# An antibody Fv against a DUF2177 family protein

The starting design is an antibody Fv that sits across helices and loops of a DUF2177 family protein from Burkholderiales. All structures and binding effects here are inferred by computation rather than observed.

Target: MLAAWGVALLITGVLDAWWLGSMARQFYRRALAPWMAEPVRWQPAALFYLGYPLALVLLALTPWPEDGTTAAWRSALAGLMAYGTYDLTNLATVRGWPRRLAPVDMAWGTVASAAAGWGAWMVMT

Starting design: VH: QVQLVQSGAEVKKPGASVKVSCKASGYDFLGNYMHWVRQAPGQRLEWMGWIFPNTGNTRYSQKFQDRVTITRDTSTTTAYMELSSLRSEDTAVYYCALNLDPDYWYEYYIWGQGTMVTVSS VL: DIVMTQSPDSLAVSLGERATINCKSSQSLALFNNRPNDLAWYQQKPGQPPNLLIYWASNRASGVPDRFSGSGSGTDFTLTISSLQAEDVAVYYCHQDYDLNLTFGGGTKVEIK

The two are predicted to dock like this:
């Protein structure tokens, strides 16, 4: 359990550093500028970054998948649900919420979660 | 139809303040940034700041941050720009502007007609 | 703040000749690593607000004649008027809203030689 969580944490950390820090950095900064706290509140941020990979392992990799395809698919669904909850509920209810954020962020969350879940499964099998 | 209608021209003395209004209609006022931009005669356009009417959050250009205050009244869908400690170099046409693209992906700026503010002794 | 630097400050071009205006930004305007570039070109005639010509560095706005074209990426951008017409006498600005702090170039006054 702790080892799978640690691997998922590492994978999501590396992927998010690349995605949010380089590839899509300005896209997110521009989209969220009206809402962004300055400075960012680090305590909720830390709770999410530690807790999300743990929840992914508990929900998508329990019971332990028989193959890597199942690990990836269940993790992808978990990612889609988690990011879809954030993106779609905000799009539906918040005035001025950016419309193009939802598909980009949901696609990312799905792919990143699939990679994290698959990678954790690979290392622990 | 989207319209930005600004208040009329003003003549002010150095050291006074001016408050320019921008009445917005034809779109979701709360969901769009409102920018203020000025242009002195023969000079370049200068961005002064923006307000997001839903939250009231503002961001100001470093050049103006000590003297400019941007506000809004959500009940009248009107934005305001107040510039204090006026100098003769503040003589300019002041514009409100907004980008109608919902996530600011395309350039689709709508401009007010402009408000001439003249600062003279 | 992103600083936009235009060159030249003024340009005199014979009717039917090509006019070229350059704009340089102090940092990359690419939304993703290399695309799209959030750079626009505006035309302004006396007594009027600016009129959009080019968005995303190279896309012509609706109703803009084919003689106007934009190019460039990252930090270096160019507006080209392939065959200058009398009605093209104006001041041209590059503009960015990349971080929602709008900044404009210093303008290039285009005149007929």
């Amino acid at each position: 359990m702790l080892a799978a969580w640690g691997v998922a944490l590492l994978i999501t950390g590396v992927l998010d550093a690349w995605w949010l820090g380089s590839m899509a950095r300005q896209f997110y900064r521009r989209a969220l500028a009206p809402w962004m706290a300055e400075p960012v509140r680090w305590q909720p941020a830390a709770l999410f970054y530690l807790g999300y990979p743990l929840a992914l392992v508990l929900l998508a990799l329990t019971p332990w998948p028989e193959d890597g395809t199942t690990a990836a698919w269940r993790s992808a669904l978990a990612g889609l649900m988690a990011y879809g909850t954030y993106d779609l509920t905000n799009l539906a209810t918040v005035r001025g919420w950016p419309r193009r954020l939802a598909p980009v962020d949901m696609a990312w969350g799905t792919v990143a979660s699939a990679a994290a879940g698959w990678g954790a499964w690979m290392v622990m099998t | 139809q989207v319209q930005l209608v600004q208040s009329g021209a003003e003549v002010k003395k150095p050291g006074a303040s001016v408050k320019v209004s921008c009445k917005a209609s034809g779109y979701d006022f709360l969901g769009n940034y409102m920018h203020w931009v000025r242009q002195a005669p023969g000079q370049r356009l200068e961005w002064m700041g923006w307000i997001f009417p839903n939250t009231g959050n503002t961001r100001y250009s470093q050049k103006f941050q000590d003297r400019v205050t941007i506000t809004r009244d959500t009940s009248t869908t009107t934005a305001y720009m107040e510039l204090s400690s006026l100098r003769s170099e503040d003589t300019a046409v002041y514009y409100c502007a907004l980008n109608l693209d919902p996530d600011y992906w395309y350039e689709y700026y709508i401009w007010g007609q402009g408000t001439m503010v003249t600062v003279s002794s | 703040d992103i600083v936009m630097t235009q060159s030249p400050d003024s340009l005199a071009v014979s009717l039917g000749e090509r006019a070229t205006i350059n704009c340089k930004s102090s940092q990359s305007l690419a939304l993703f690593n290399n695309r799209p570039n959030d750079l626009a070109w505006y035309q302004q005639k006396p007594g009027q607000p600016p009129n959009l010509l080019i968005y995303w560095a190279s896309n012509r706005a609706s109703g803009v004649p084919d003689r106007f074209s934009g190019s460039g990426s990252g930090t270096d951008f160019t507006l080209t008027i392939s065959s200058l017409q009398a009605e093209d006498v104006a001041v041209y600005y590059c503009h960015q809203d990349y971080d929602l702090n709008l900044t404009f170039g210093g303008g290039t006054k285009v005149e007929i030689k």

Numbering is sequential along each chain. Binder residues are marked VH or VL, and unmarked residues are the target's.

The site is rich in arginine. VH Asp28 pairs with Arg95, VH Asp101 and VH Asp103 with Arg100, and VL Asp38 and VL Asp97 with Arg30. Aromatic rings cover two nonpolar patches: VH Phe52 lies on Pro34 and Trp35, and VL Phe32 on Met23, Ala24 and Phe27.

## Step 1

The swaps are VH Leu30→Ala / VH Asp103→Tyr / VL Leu31→Arg / VL Tyr98→Phe. In order, the old residues touch Arg95, grip Pro98 through Arg100, graze the helix around Phe27, and contact Gln26.

With these swaps, the binder is predicted to bind less tightly, so the start remains the running best. No reliable pose emerges, leaving the cause unclear.

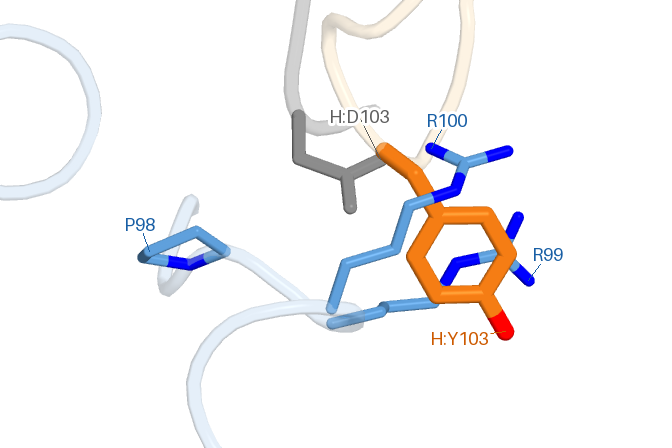
VH Asp103→Tyr laid onto the earlier pose, with the old side chain gray, the new one orange, and target Pro98, Arg99 and Arg100 blue. In every panel, a dashed line is a polar contact in that particular model; the text follows the consensus of the predictions, so the two can differ.

## Step 2

In VH Phe52→Ala / VH Asp101→Thr / VL Leu31→Phe, the original phenylalanine covers Pro34 and Trp35, the aspartate pairs with Arg100, and the leucine only brushes the target.

This binder is expected to bind about as strongly as the running best, which stays. The alanine keeps only Pro34 and the salt bridge disappears, while VL Phe31 lies against Gln26 and Phe27. Gains and losses may cancel.

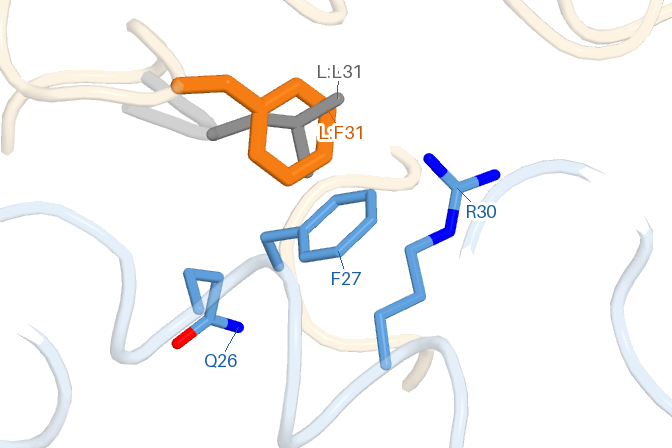
VL Leu31→Phe beside target Gln26, Phe27 and Arg30.

## Step 3

Next come VH Trp105→Phe / VL Asn33→Val / VL Asp97→Gly. The tryptophan touches Phe27 and Arg100, the asparagine shares a backbone hydrogen bond with Met23, and the aspartate pairs with Arg30.

When these are applied, predicted binding strengthens greatly, giving a new running best. VL Val33 still touches Met23, VL Gly97 keeps a backbone bond to Arg30, and VH Phe105 has no stable contact. Salt bridges to Arg30 and Arg100 are lost, but VH Trp50 now meets Ala33, VL Leu31 meets Arg30, and VL Trp56 meets Arg100. Smaller side chains may let neighbours settle closer, though no single swap can be credited.

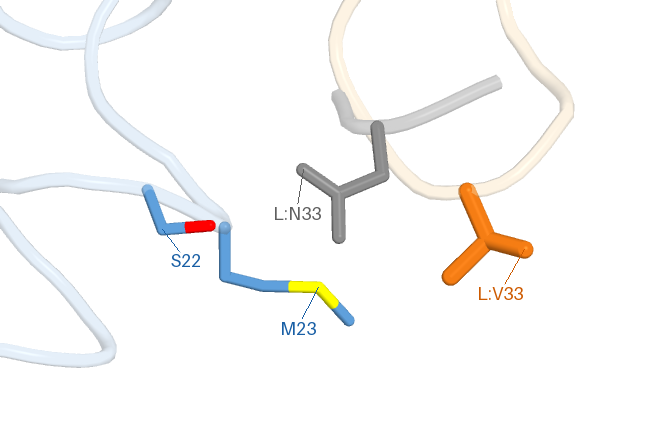
VL Asn33→Val beside target Ser22 and Met23.

## Step 4

VH Pro102→Tyr replaces a CDR-H3 proline resting against Arg99.

In modelled binding, the swap makes the binder far inferior to the running best, and it is dropped. The variant cannot be placed reliably. Perhaps the loop needs proline's compact, constrained shape.

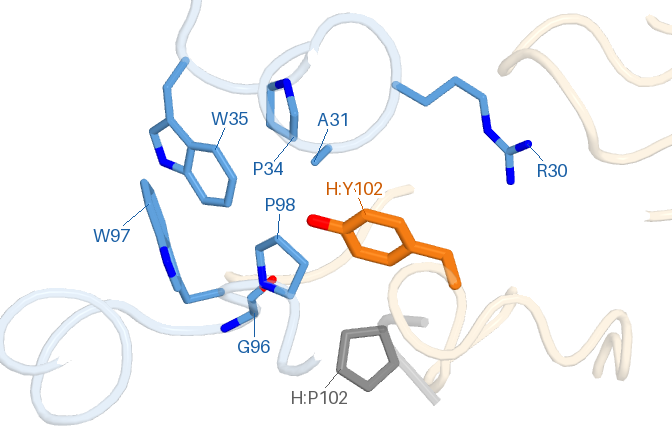
VH Pro102→Tyr laid onto the earlier pose, near target Arg30, Pro34, Trp35 and Gly96 through Pro98.

## Step 5

VH Gly31→Ala adds a methyl group where glycine skims Arg95 and Gly96.

The swap leaves the binder about as sticky as before in the prediction, and is not kept. The alanine rests on Arg95, a contact apparently too small to matter.

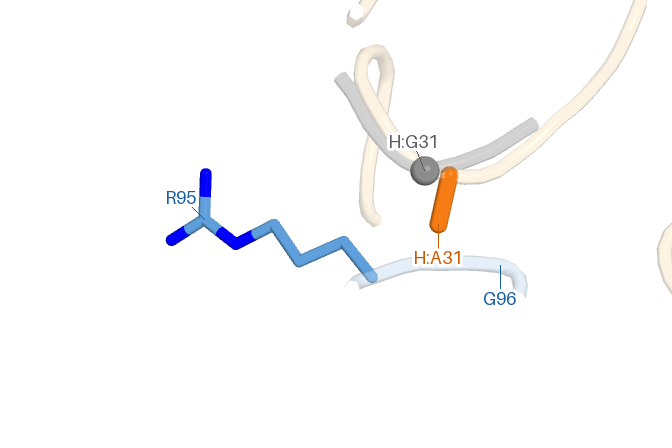
VH Gly31→Ala beside target Arg95 and Gly96.

## Step 6

VH Pro102→Glu puts an acid where proline touches Arg99.

With this swap, the binder is predicted to bind far less tightly, and the running best stands. No dependable pose is found. Since both tyrosine and glutamate fare badly, losing proline's backbone restraint is a plausible shared cause.

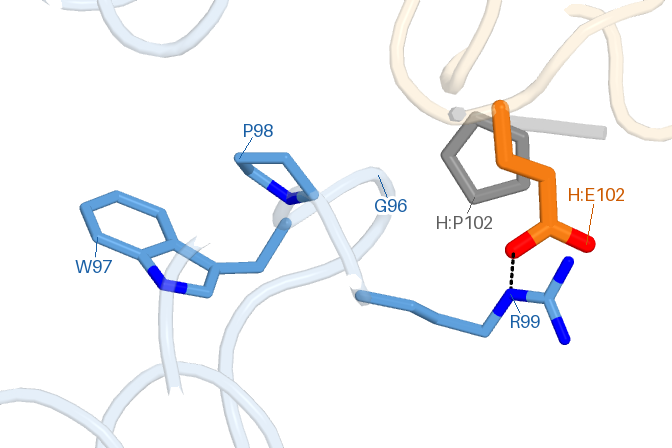
VH Pro102→Glu beside target Gly96 through Arg99.

## Step 7

VH Tyr106→Asn removes a ring lying against Arg30.

This binder is computed to bind more strongly than the running best and replaces it. The asparagine makes no lasting contact, but VH Phe105 takes over at Arg30, VH Thr55 reaches Pro34, and VL Phe32 reaches Trp19. Removing bulk probably lets other residues fit better.

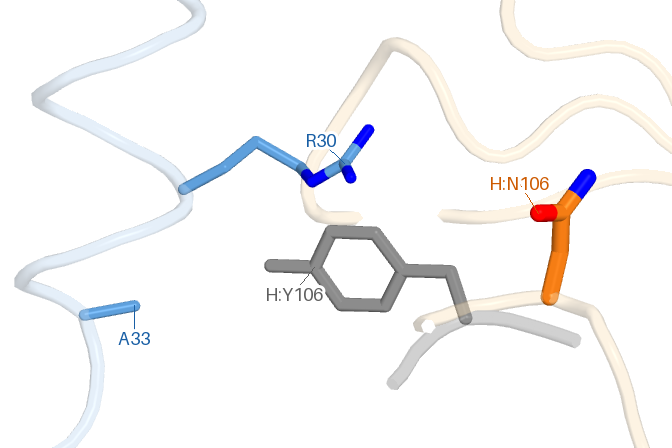
VH Tyr106→Asn beside target Arg30 and Ala33.

## Step 8

The swaps are VH Asn57→Lys / VL Leu31→Met / VL Phe32→Val / VL Pro36→Leu. The asparagine bonds to Pro34's backbone, and the old leucine touches Gln26 and Arg30. The phenylalanine covers Trp19, Ala24, Phe27 and Val104, while the proline has no regular partner.

When these are applied, binding is expected to strengthen, and all are carried forward. VH Lys57 bonds to the backbones of Ala33 and Met36 and pairs with Glu38. VL Met31 adds Phe27, and VL Leu36 grazes Arg100. VL Val32 takes Met23, while VL Val33 covers the phenylalanine's former patch. Lysine's reach and charge seem well suited here, but its contribution is not isolated.

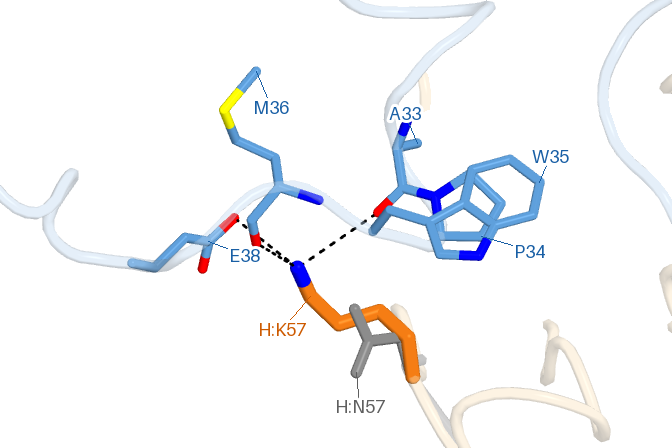
VH Asn57→Lys beside target Ala33 through Met36 and Glu38.

## Step 9

VH Phe52→Ile replaces the ring spanning Pro34, Trp35 and Gly96.

For predicted binding, this makes the binder far inferior to the running best, which stays. Isoleucine reaches only Pro34, and its neighbours lose contacts with Ala33, Trp35 and Arg95. The broad ring probably seats CDR-H2. Alanine also lost Trp35 in step 2, where accompanying swaps may have masked the cost.

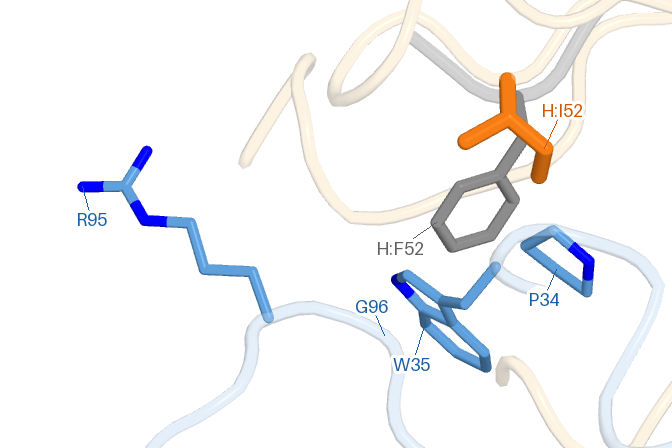
VH Phe52→Ile beside target Pro34, Trp35, Arg95 and Gly96.

## Step 10

In VH Gly31→Ala / VH Lys57→Asn / VL Gly97→Asp, the VH glycine skims Arg95 and Gly96, the lysine holds Ala33, Met36 and Glu38, and the VL glycine bonds to Arg30.

These swaps render the modelled binder much less sticky and are discarded. VL Asp97 regains its Arg30 salt bridge, but VH Phe105 leaves that arginine, and VH Asn57 bonds only to Pro34. The alanine was neutral in step 5, so the two reversions are the likelier cause.

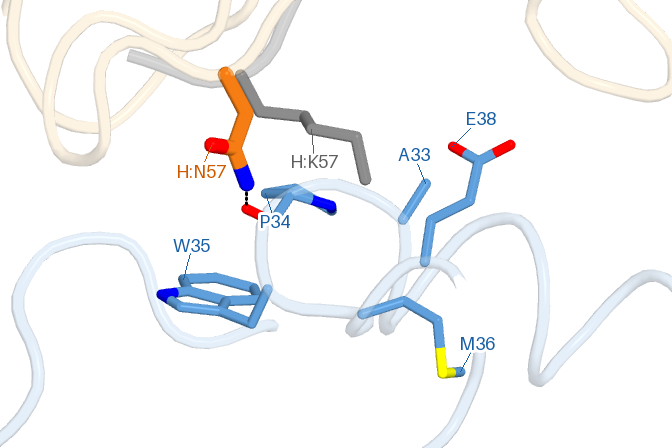
VH Lys57→Asn beside target Ala33 through Met36 and Glu38.

## Step 11

Consider VH Gly31→Thr / VH Pro102→Thr / VL Leu100→Glu. The glycine brushes Arg95 and Gly96, the proline now rests on Gly96, and the leucine spans Arg29, Arg30 and Ala33.

With these swaps, the binder is predicted to bind far less tightly, so none is kept. VH Thr31 gains packing, but VH Thr102 makes only glancing contact. VL Glu100 pairs with Arg29 while giving up Arg30 and Ala33. Lost packing and loop restraint may outweigh the new salt bridges.

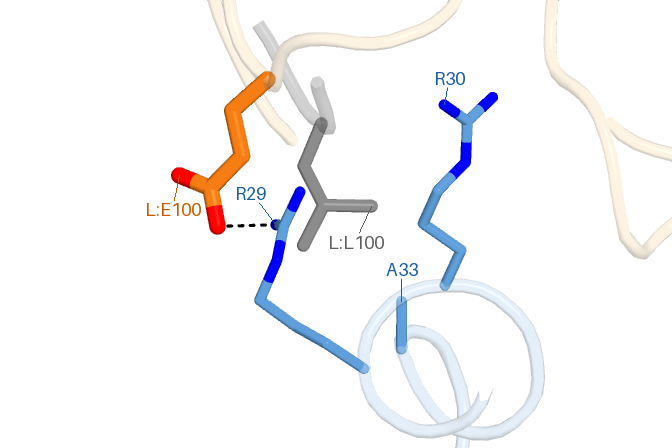
VL Leu100→Glu beside target Arg29, Arg30 and Ala33.

## Step 12

The swaps are VH Pro102→Met / VH Phe105→Val / VL Asp38→Thr / VL Tyr98→Thr. The proline touches Gly96, the phenylalanine and aspartate hold Arg30, and the tyrosine contacts Gln26.

This binder is expected to bind much more weakly than the running best and is set aside. Without a trustworthy pose, we can only suspect the loss of the proline and of Arg30's partners.

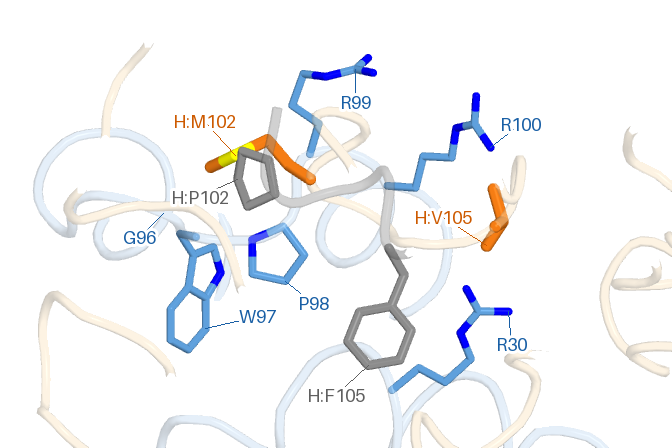
VH Pro102→Met / VH Phe105→Val beside target Arg30 and Gly96 through Arg100.

## Step 13

In VH Asn54→Glu / VH Arg59→Glu / VH Asp101→Gln, the asparagine bonds to Arg95's backbone, the arginine sits near the like-charged Arg29, and the aspartate pairs with Arg99.

When these are applied, predicted binding weakens sharply, and the running best stays. The glutamates pair with Arg95 and Arg29, while VH Gln101 trades its salt bridge for packing against Arg100. VH Leu30, VH Pro102 and VH Asp103 lose packing along the Arg95 to Pro98 loop, which may cost more than the charge pairs return.

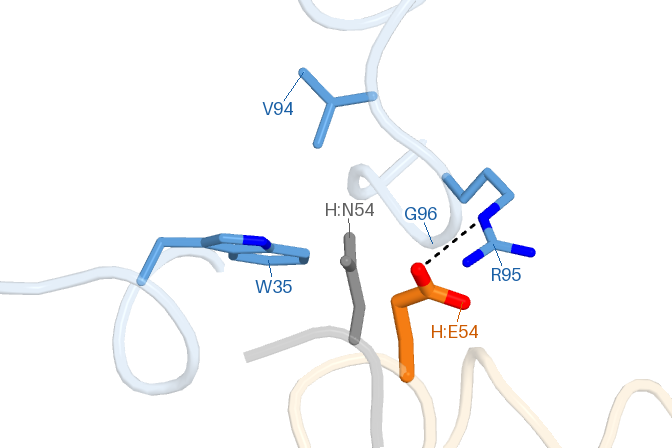
VH Asn54→Glu beside target Trp35, Val94, Arg95 and Gly96.

## Step 14

The swaps are VH Lys57→Asn / VH Asp101→Glu / VH Pro102→Gly / VL Gly97→Asp. In order, the old residues engage Glu38 and nearby backbone, Arg99, Gly96 and Arg30.

Together they render the binder far less sticky in the prediction and are dropped. VH Asn57 bonds only to Pro34, VH Glu101 hardly reaches the target, and VH Asp103 loses packing against Pro98 and Arg99. New salt bridges and a backbone bond from VH Gly102 to Arg99 apparently cannot compensate.

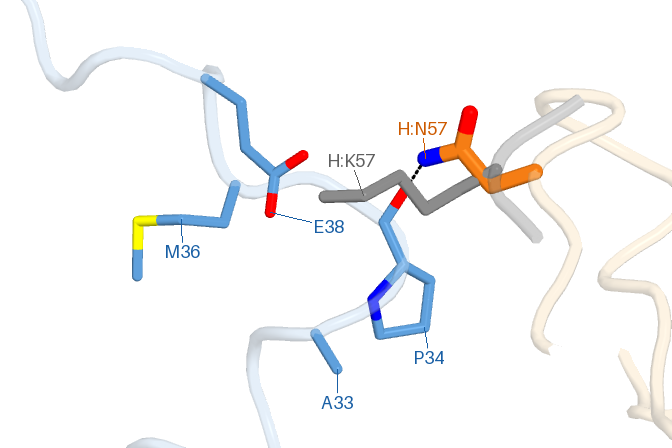
VH Lys57→Asn beside target Ala33, Pro34, Met36 and Glu38.

## What this target wants

The overall best is the step 8 design, which combines the swaps of steps 3, 7 and 8 and is predicted to bind far better than the start.

Final design: VH: QVQLVQSGAEVKKPGASVKVSCKASGYDFLGNYMHWVRQAPGQRLEWMGWIFPNTGKTRYSQKFQDRVTITRDTSTTTAYMELSSLRSEDTAVYYCALNLDPDYFNEYYIWGQGTMVTVSS VL: DIVMTQSPDSLAVSLGERATINCKSSQSLAMVVNRLNDLAWYQQKPGQPPNLLIYWASNRASGVPDRFSGSGSGTDFTLTISSLQAEDVAVYYCHQGYDLNLTFGGGTKVEIK

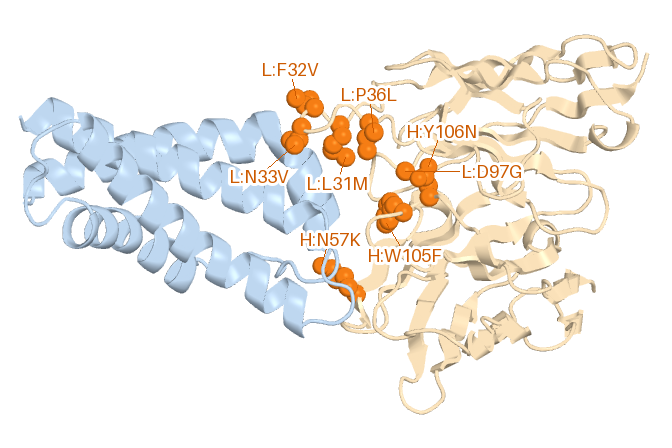
The final complex, with the target pale blue, the binder pale orange, and side chains that differ from the start as orange spheres.

The predictions favor an aromatic ring at VH 52 over Pro34 and Trp35, proline at VH 102, and the smaller asparagine over tyrosine at VH 106. Single swaps support each of these.

Less directly, they favor a long, positive side chain at VH 57 reaching Glu38, glycine at VL 97, and modest nonpolar residues at VL 31 to 33 around Met23 and Phe27. In the final model, VH Phe105, VL Met31 and VL Leu100 surround Arg30 while VL Asp38 meets its charge, and aspartates at VH 28, 101 and 103 engage Arg95 and Arg99.

The main thing to avoid is trading packing for charge pairs. Despite the target's many arginines, designs that gain salt bridges while losing close fit are predicted to bind much more weakly.